The target is coenzyme PQQ synthesis protein D, from bacteria.

Target sequence: MSSEKKEIYRDRKFRRREGVFSEELEGEIILFDSRTKNTYVLNQIAGVIWDLCDGENTPAQISLEISSALKVDSEVVLNDVLNTIEYMLEKGLVEVE

Starting binder: MSERVRKRLEELKRGGGDRLRLEPIVEEADPDVDPEEILEGFREHMEELVEEIPDEEEKEERREKVEKELEALERLIEEAERAAQ

The two are predicted to dock like this:
Amino acid sequence: MSSEKKEIYRDRKFRRREGVFSEELEGEIILFDSRTKNTYVLNQIAGVIWDLCDGENTPAQISLEISSALKVDSEVVLNDVLNTIEYMLEKGLVEVE
Amino acid sequence: MSERVRKRLEELKRGGGDRLRLEPIVEEADPDVDPEEILEGFREHMEELVEEIPDEEEKEERREKVEKELEALERLIEEAERAAQ
């Protein structure tokens, strides 16, 4: 994700699209997109990002929650969060609020 | 913050914070693969993991949990297929 896109998206709210169904399986999240019929498997940390895409959280807020809880560098986490959300946006799994 | 998110973060913290476990990963399955085939693959994989648990009491608890999760996933797939257009 380019630096310009990161600045645009870091303070936008994202939410899971209604046609994407999810279930947890042993700490991972299974997504089924009923529109595209695609299936996705998210590891634990991607699942946290997915869960926090609730229409109320921005990538900056998601990054702070994760970095505070896990005591890791917030800049590294923010970059990972933004890349993950961009991927999910590209696949139609989340929407900009 | 939902209780589910907080619980997930606590489990990640207990896992020691290995770089591999903290990198977000999203894998897309082949869209030509039938969702029921995906479910069966998960079932086989999870049963293998459970069988490797040495403690018999823990193994049985985990087996019951996994079975409930797989049943929930099966119902989800059926619901999602009905919703598909």
């Amino acid at each position: 994700m380019s630096s310009e896109k990161k600045e645009i998206y870091r303070d936008r709210k994202f939410r899971r699209r209604e046609g994407v169904f999810s279930e947890e399986l042993e700490g991972e999240i299974i997504l089924f997109d009923s529109r595209t019929k695609n299936t996705y498997v998210l590891n634990q940390i991607a699942g946290v990002i997915w869960d926090l895409c609730d229409g109320e959280n921005t990538p900056a807020q998601i990054s702070l929650e994760i970095s505070s809880a896990l005591k890791v560098d917030s800049e590294v986490v923010l970059n990972d969060v933004l890349n993950t959300i961009e991927y999910m946006l590209e696949k139609g799994l989340v929407e900009v609020e | 913050m939902s209780e589910r998110v907080r619980k997930r973060l606590e489990e990640l913290k207990r896992g020691g914070g290995d770089r591999l476990r903290l990198e977000p990963i999203v894998e897309e399955a082949d869209p030509d693969v039938d969702p029921e085939e995906i479910l069966e693959g998960f079932r086989e994989h999870m049963e293998e993991l459970v069988e490797e648990i040495p403690d018999e009491e823990e193994k049985e608890e985990r087996r019951e949990k996994v079975e409930k999760e797989l049943e929930a996933l099966e119902r989800l797939i059926e619901e999602a297929e009905r919703a598909a257009q």

All structures here are generated by a model, and every effect on binding is predicted from those structures rather than measured.

The first variant is E23P, in a binder loop where E23 makes a backbone hydrogen bond to the target's N43. The prediction is worse binding than the parent, meaning the best design so far, so the starting binder stays. The model cannot dock this variant with confidence. Proline lacks a backbone NH and restricts the chain, which may disturb the approach to N43, though that is only a guess.

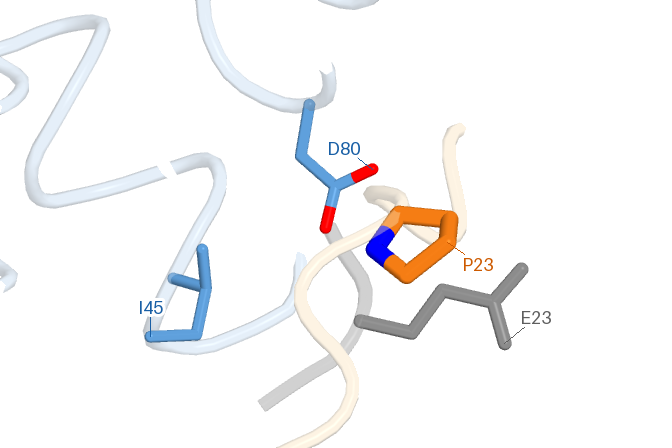
E23P near target I45 and D80, with the old side chain gray, the new one orange and target residues blue. Dashes in these pictures mark polar contacts in a single prediction; some don't hold up in repeat predictions, and the text doesn't count them.

M46Q changes a methionine in the binder's second helix that rests against target L25 and E26. Per the model, binding improves, and this variant becomes the parent. Glutamine touches the same residues. A polar side chain may sit more comfortably beside a glutamate, but the contacts do not explain the gain.

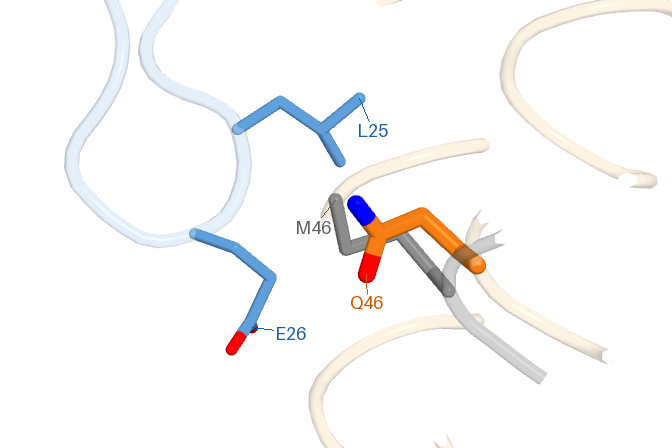
M46Q with target L25 and E26.

R62H/L76Q alters the third helix, where R62 forms a salt bridge with target E26 and L76 lies against target F21, S22, E23 and F32. The pair makes the modelled binder far less sticky and is discarded. H62 touches E26 without the salt bridge, Q76 only grazes the target, and binder Q46 and V66 lose contacts too. Putting a polar amide against an aromatic patch is plausibly costly, but either mutation could be responsible.

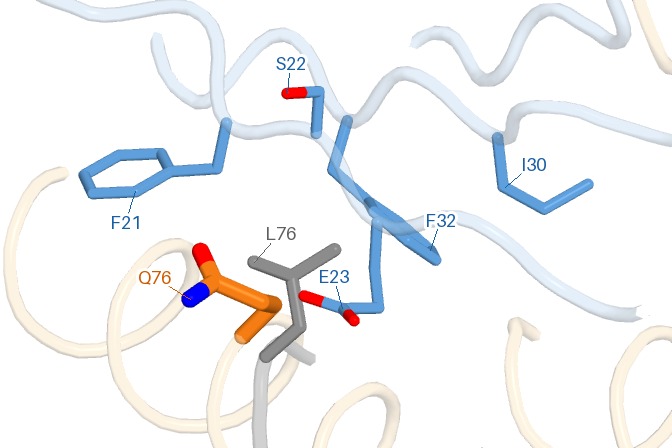
L76Q with target F21, S22, E23, I30 and F32.

L22P/A72V combines a loop position that brushes target I45, L70, V72 and D80 with a third-helix alanine that touches target E23. This variant should bind far more tightly than the parent, and it takes over. The binder settles into a shifted pose. P22 has no consistent contact, while the new valine reaches target L25 and I30 as well as E23. Binder L20 gains target I45, and binder E23 loses its bond to N43. The valine may fill a hydrophobic gap and the proline may stiffen the loop, but their effects cannot be separated.

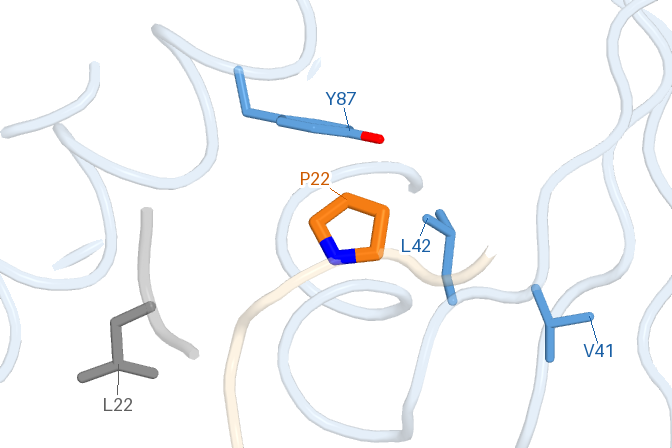
L22P with target V41, L42 and Y87, the old binder superimposed on the new pose.

In L20Y/E79Q, the original leucine packs against target I45 and D80, and the glutamate against target F21. Predicted binding remains comparable, and the parent is kept. Y20 finds no stable partner, while Q79 still lies on F21. That contact apparently does not need a charge.

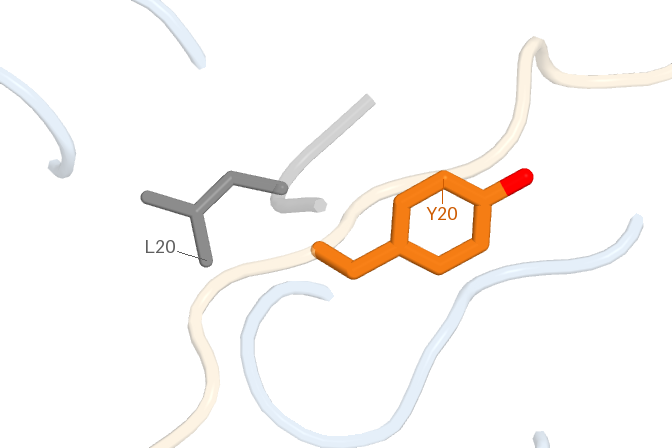
L20Y, with the old binder superimposed on the new pose and no target residue near enough to draw.

R8E/I38R replaces a first-helix arginine that forms salt bridges with target E24 and D51, hydrogen-bonds to the G27 backbone and lies against I29 and V48. It also replaces a second-helix isoleucine that contacts target F32 and K37. The model's call is weaker binding, so neither mutation is kept. E8 hydrogen-bonds to target Q44 but sits near the negative E24, and R38 leaves F32 and only skims the positive K37. Like charges at either site, or the lost hydrophobic contact, could account for the drop.

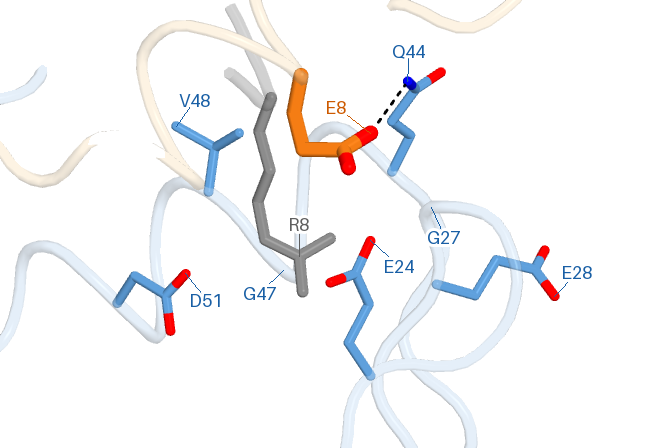
R8E with target E24, G27, E28, Q44, G47, V48 and D51.

K13E reverses the charge of a first-helix lysine that rests on target A69 and L70. Per the model, binding moves neither up nor down, and the parent stands. E13 makes only glancing contact with target A69, L70 and K71, suggesting that the lysine's packing contributes little.

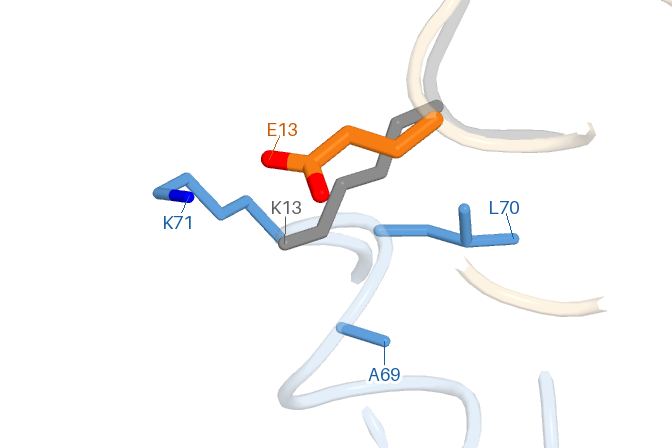
K13E with target A69, L70 and K71.

R8L changes only the arginine that pairs with target E24 and D51. The modelled binder is no more or less sticky, so the parent stays. L8 packs against target Q44 and V48, while binder R4 picks up a salt bridge to E24, perhaps compensating. Losing R8 is therefore tolerable, and the earlier drop with R8E/I38R more likely reflects the added negative charge, the change at 38, or both.

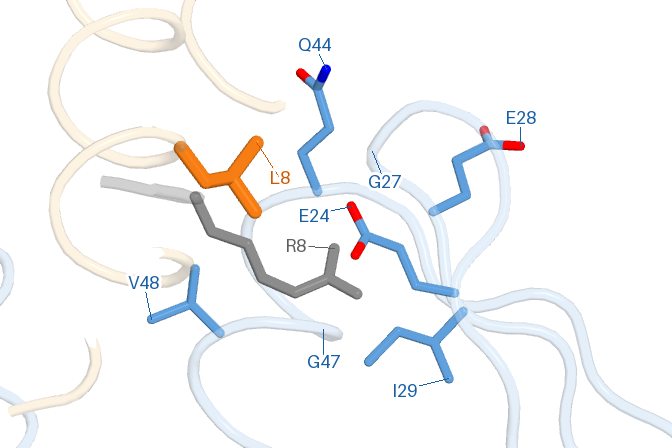
R8L with target E24, G27, E28, I29, Q44, G47 and V48.

E27V/V33A changes a glutamate in the binder's strand that hardly reaches target N38, and a loop valine that lies on target K37. This variant should bind more tightly, and it becomes the parent. V27 pairs backbone to backbone with target T39, and binder I25 does the same with V41. A33 largely lets go of K37, but the backbone of binder P31 now bonds to it. Valine favors an extended chain and may steady the strand pairing, although V33A could also contribute.

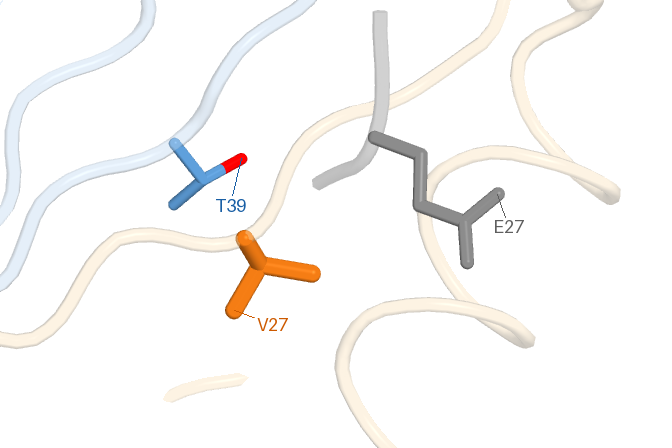
E27V with target T39, the old binder superimposed on the new pose.

E69Y replaces a third-helix glutamate that packs against target L25 and I30 and lies near the like-charged target E28. Computed binding is essentially unchanged, and the mutation is not carried forward. Tyrosine keeps the packing, adds target V41 and hydrogen-bonds to E28. The contacts look more favorable, and they do not explain the lack of a gain.

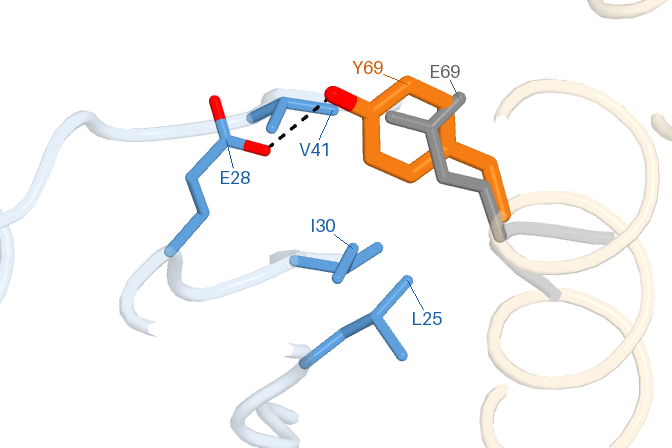
E69Y with target L25, E28, I30 and V41.

E23R/V26G changes a loop glutamate that has no regular partner in this parent and a strand valine that touches target Y40. The call from the model is no difference, so the parent remains. R23 makes a backbone hydrogen bond to target N43, and binder R21 gains a salt bridge with target D80, while G26 only brushes T39, Y40 and Y87. Gains in the loop may offset the lost valine, or neither may matter much.

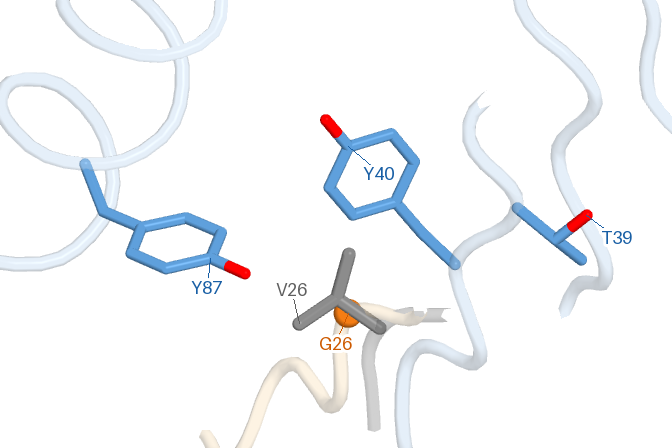
V26G with target T39, Y40 and Y87.

R8K/K13M returns to the first helix, where R8 bridges to target E24 and D51 and K13 touches target A69. Per the model, binding holds level, and the parent is retained. K8 keeps the salt bridge to D51 but not to E24, and M13 packs against both A69 and L70. Both positions again seem permissive.

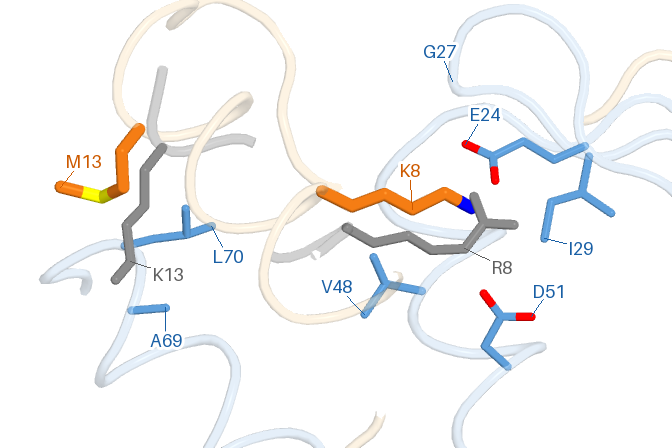
R8K and K13M with target E24, G27, I29, V48, D51, A69 and L70.

E11D/V27L shortens a first-helix glutamate lying near the like-charged target E24 and enlarges the valine whose backbone pairs with target T39. The modelled binder becomes less sticky, and the variant is set aside. D11 makes faint contact with target Q44, and L27 retains the backbone bond, so the contacts offer no clear cause. Aspartate generally suits a helix less well than glutamate, and leucine a strand less well than valine; either could matter.

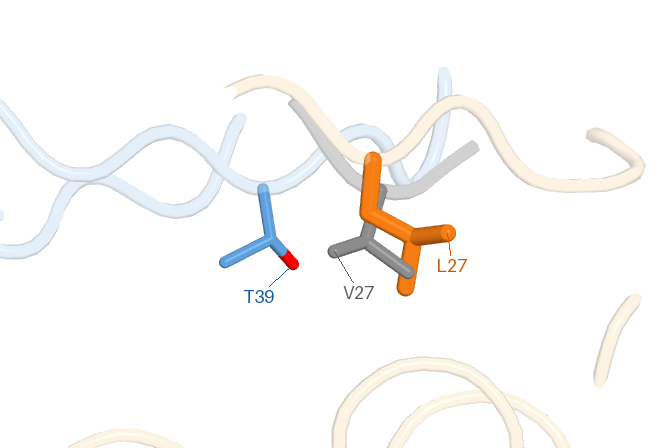
V27L with target T39.

R8A/L12T trims the arginine that pairs with target E24 and D51, along with a leucine resting on target Q44 and I45. This variant should bind about as well as the parent, which stays. A8 has little contact left, and T12 holds on to I45. Binder R4 and V5 gain contacts with target E24 and V48, respectively, so neighbors may again be covering for the arginine.

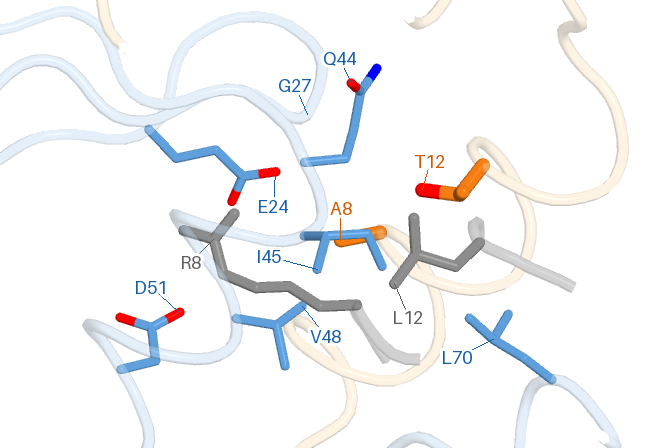
R8A and L12T with target E24, G27, Q44, I45, V48, D51 and L70.

R4L removes a first-helix arginine that forms a salt bridge with target D51. Predicted binding stays comparable, and the parent is unchanged. L4 scarcely reaches target E24 or D51. Binder R8 also pairs with D51 in the parent, which may make the salt bridge from R4 redundant.

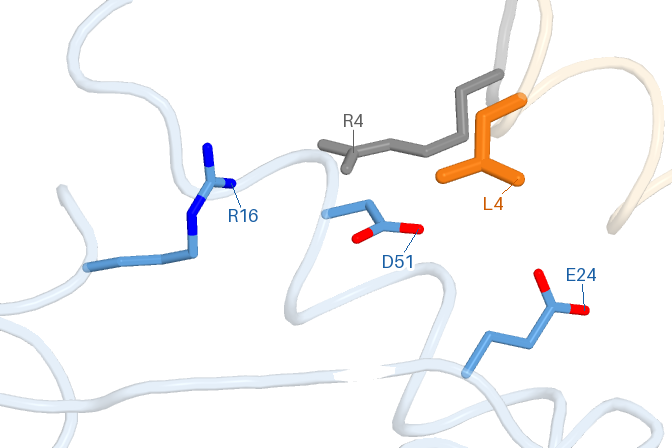
R4L with target R16, E24 and D51.

K13A/P24I changes the lysine on target A69 and a strand proline that packs against target L42 and Y87. The prediction is better binding, and this variant becomes the parent. A13 is nearly out of contact, whereas I24 adds target Y40 to the proline's partners, and binder R19 and R21 form salt bridges with target D80. Isoleucine suits both a strand and a hydrophobic patch. Since other changes at 13 made no evident difference, P24I is the likelier cause, though it is not tested alone.

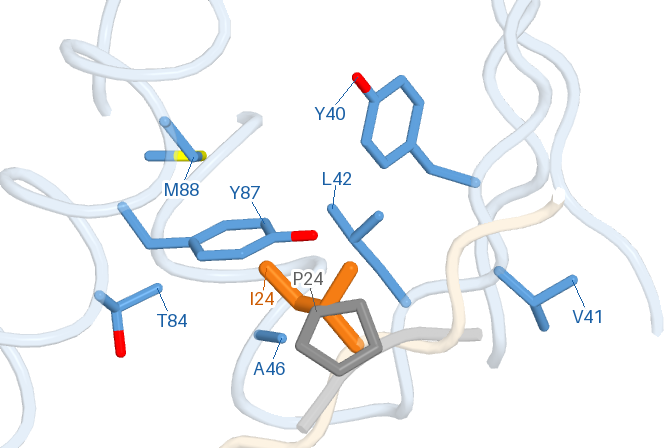
P24I with target Y40, V41, L42, A46, T84, Y87 and M88.

V26G/K65L removes the valine on target Y40 and a third-helix lysine that forms a salt bridge with target E28. Per the model, binding neither rises nor falls, so the parent is kept. G26 has only marginal contacts, L65 lies against target L25 and E26, and binder R62 takes up a salt bridge with E28. That exchange may cushion the loss of the lysine.

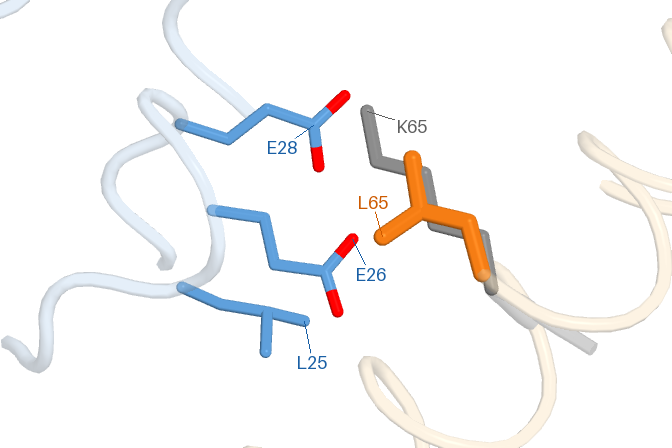
K65L with target L25, E26 and E28.

The best design overall carries K13A/L22P/P24I/E27V/V33A/M46Q/A72V. It is predicted to bind far better than the starting binder, with a confidently modelled interface.

Final binder: MSERVRKRLEELARGGGDRLRPEIIVVEADPDADPEEILEGFREHQEELVEEIPDEEEKEERREKVEKELEVLERLIEEAERAAQ

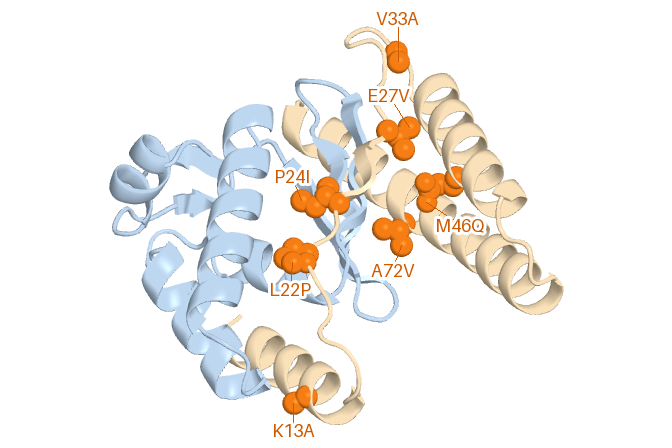
The final complex, with the target pale blue, the binder pale orange and the side chains that differ from the start as orange spheres.

For this target, the predictions favor a binder strand that pairs with the target's own, with the backbones of binder 23, 25 and 27 bonding to target N43, V41 and T39. This register is two residues away from the starting one, so P22 now fills the site P24 once held, against target I45, A46, I49, D80 and T84. The favored side chains are branched and hydrophobic: isoleucine at binder 24, against target Y40, L42 and Y87, and valine at 27.

The predictions also favor nonpolar side chains along the third helix, with binder V72 against target L25 and I30, and L76 and A80 against F21 and F32. Glutamine is preferred to methionine at binder 46. Positive residues suit the acidic rim, as with binder R19 and R21 at target D80, but the salt bridges from R4, R8 and K65 each appear replaceable, and positions 13 and 26 seem tolerant.

The change to avoid on direct evidence is proline at binder 23, tested in the starting pose. The other predicted losses come from pairs, so they give softer warnings: against R62H with a polar residue at 76, against like charges facing the target at 8 and 38, and against E11D with leucine at 27.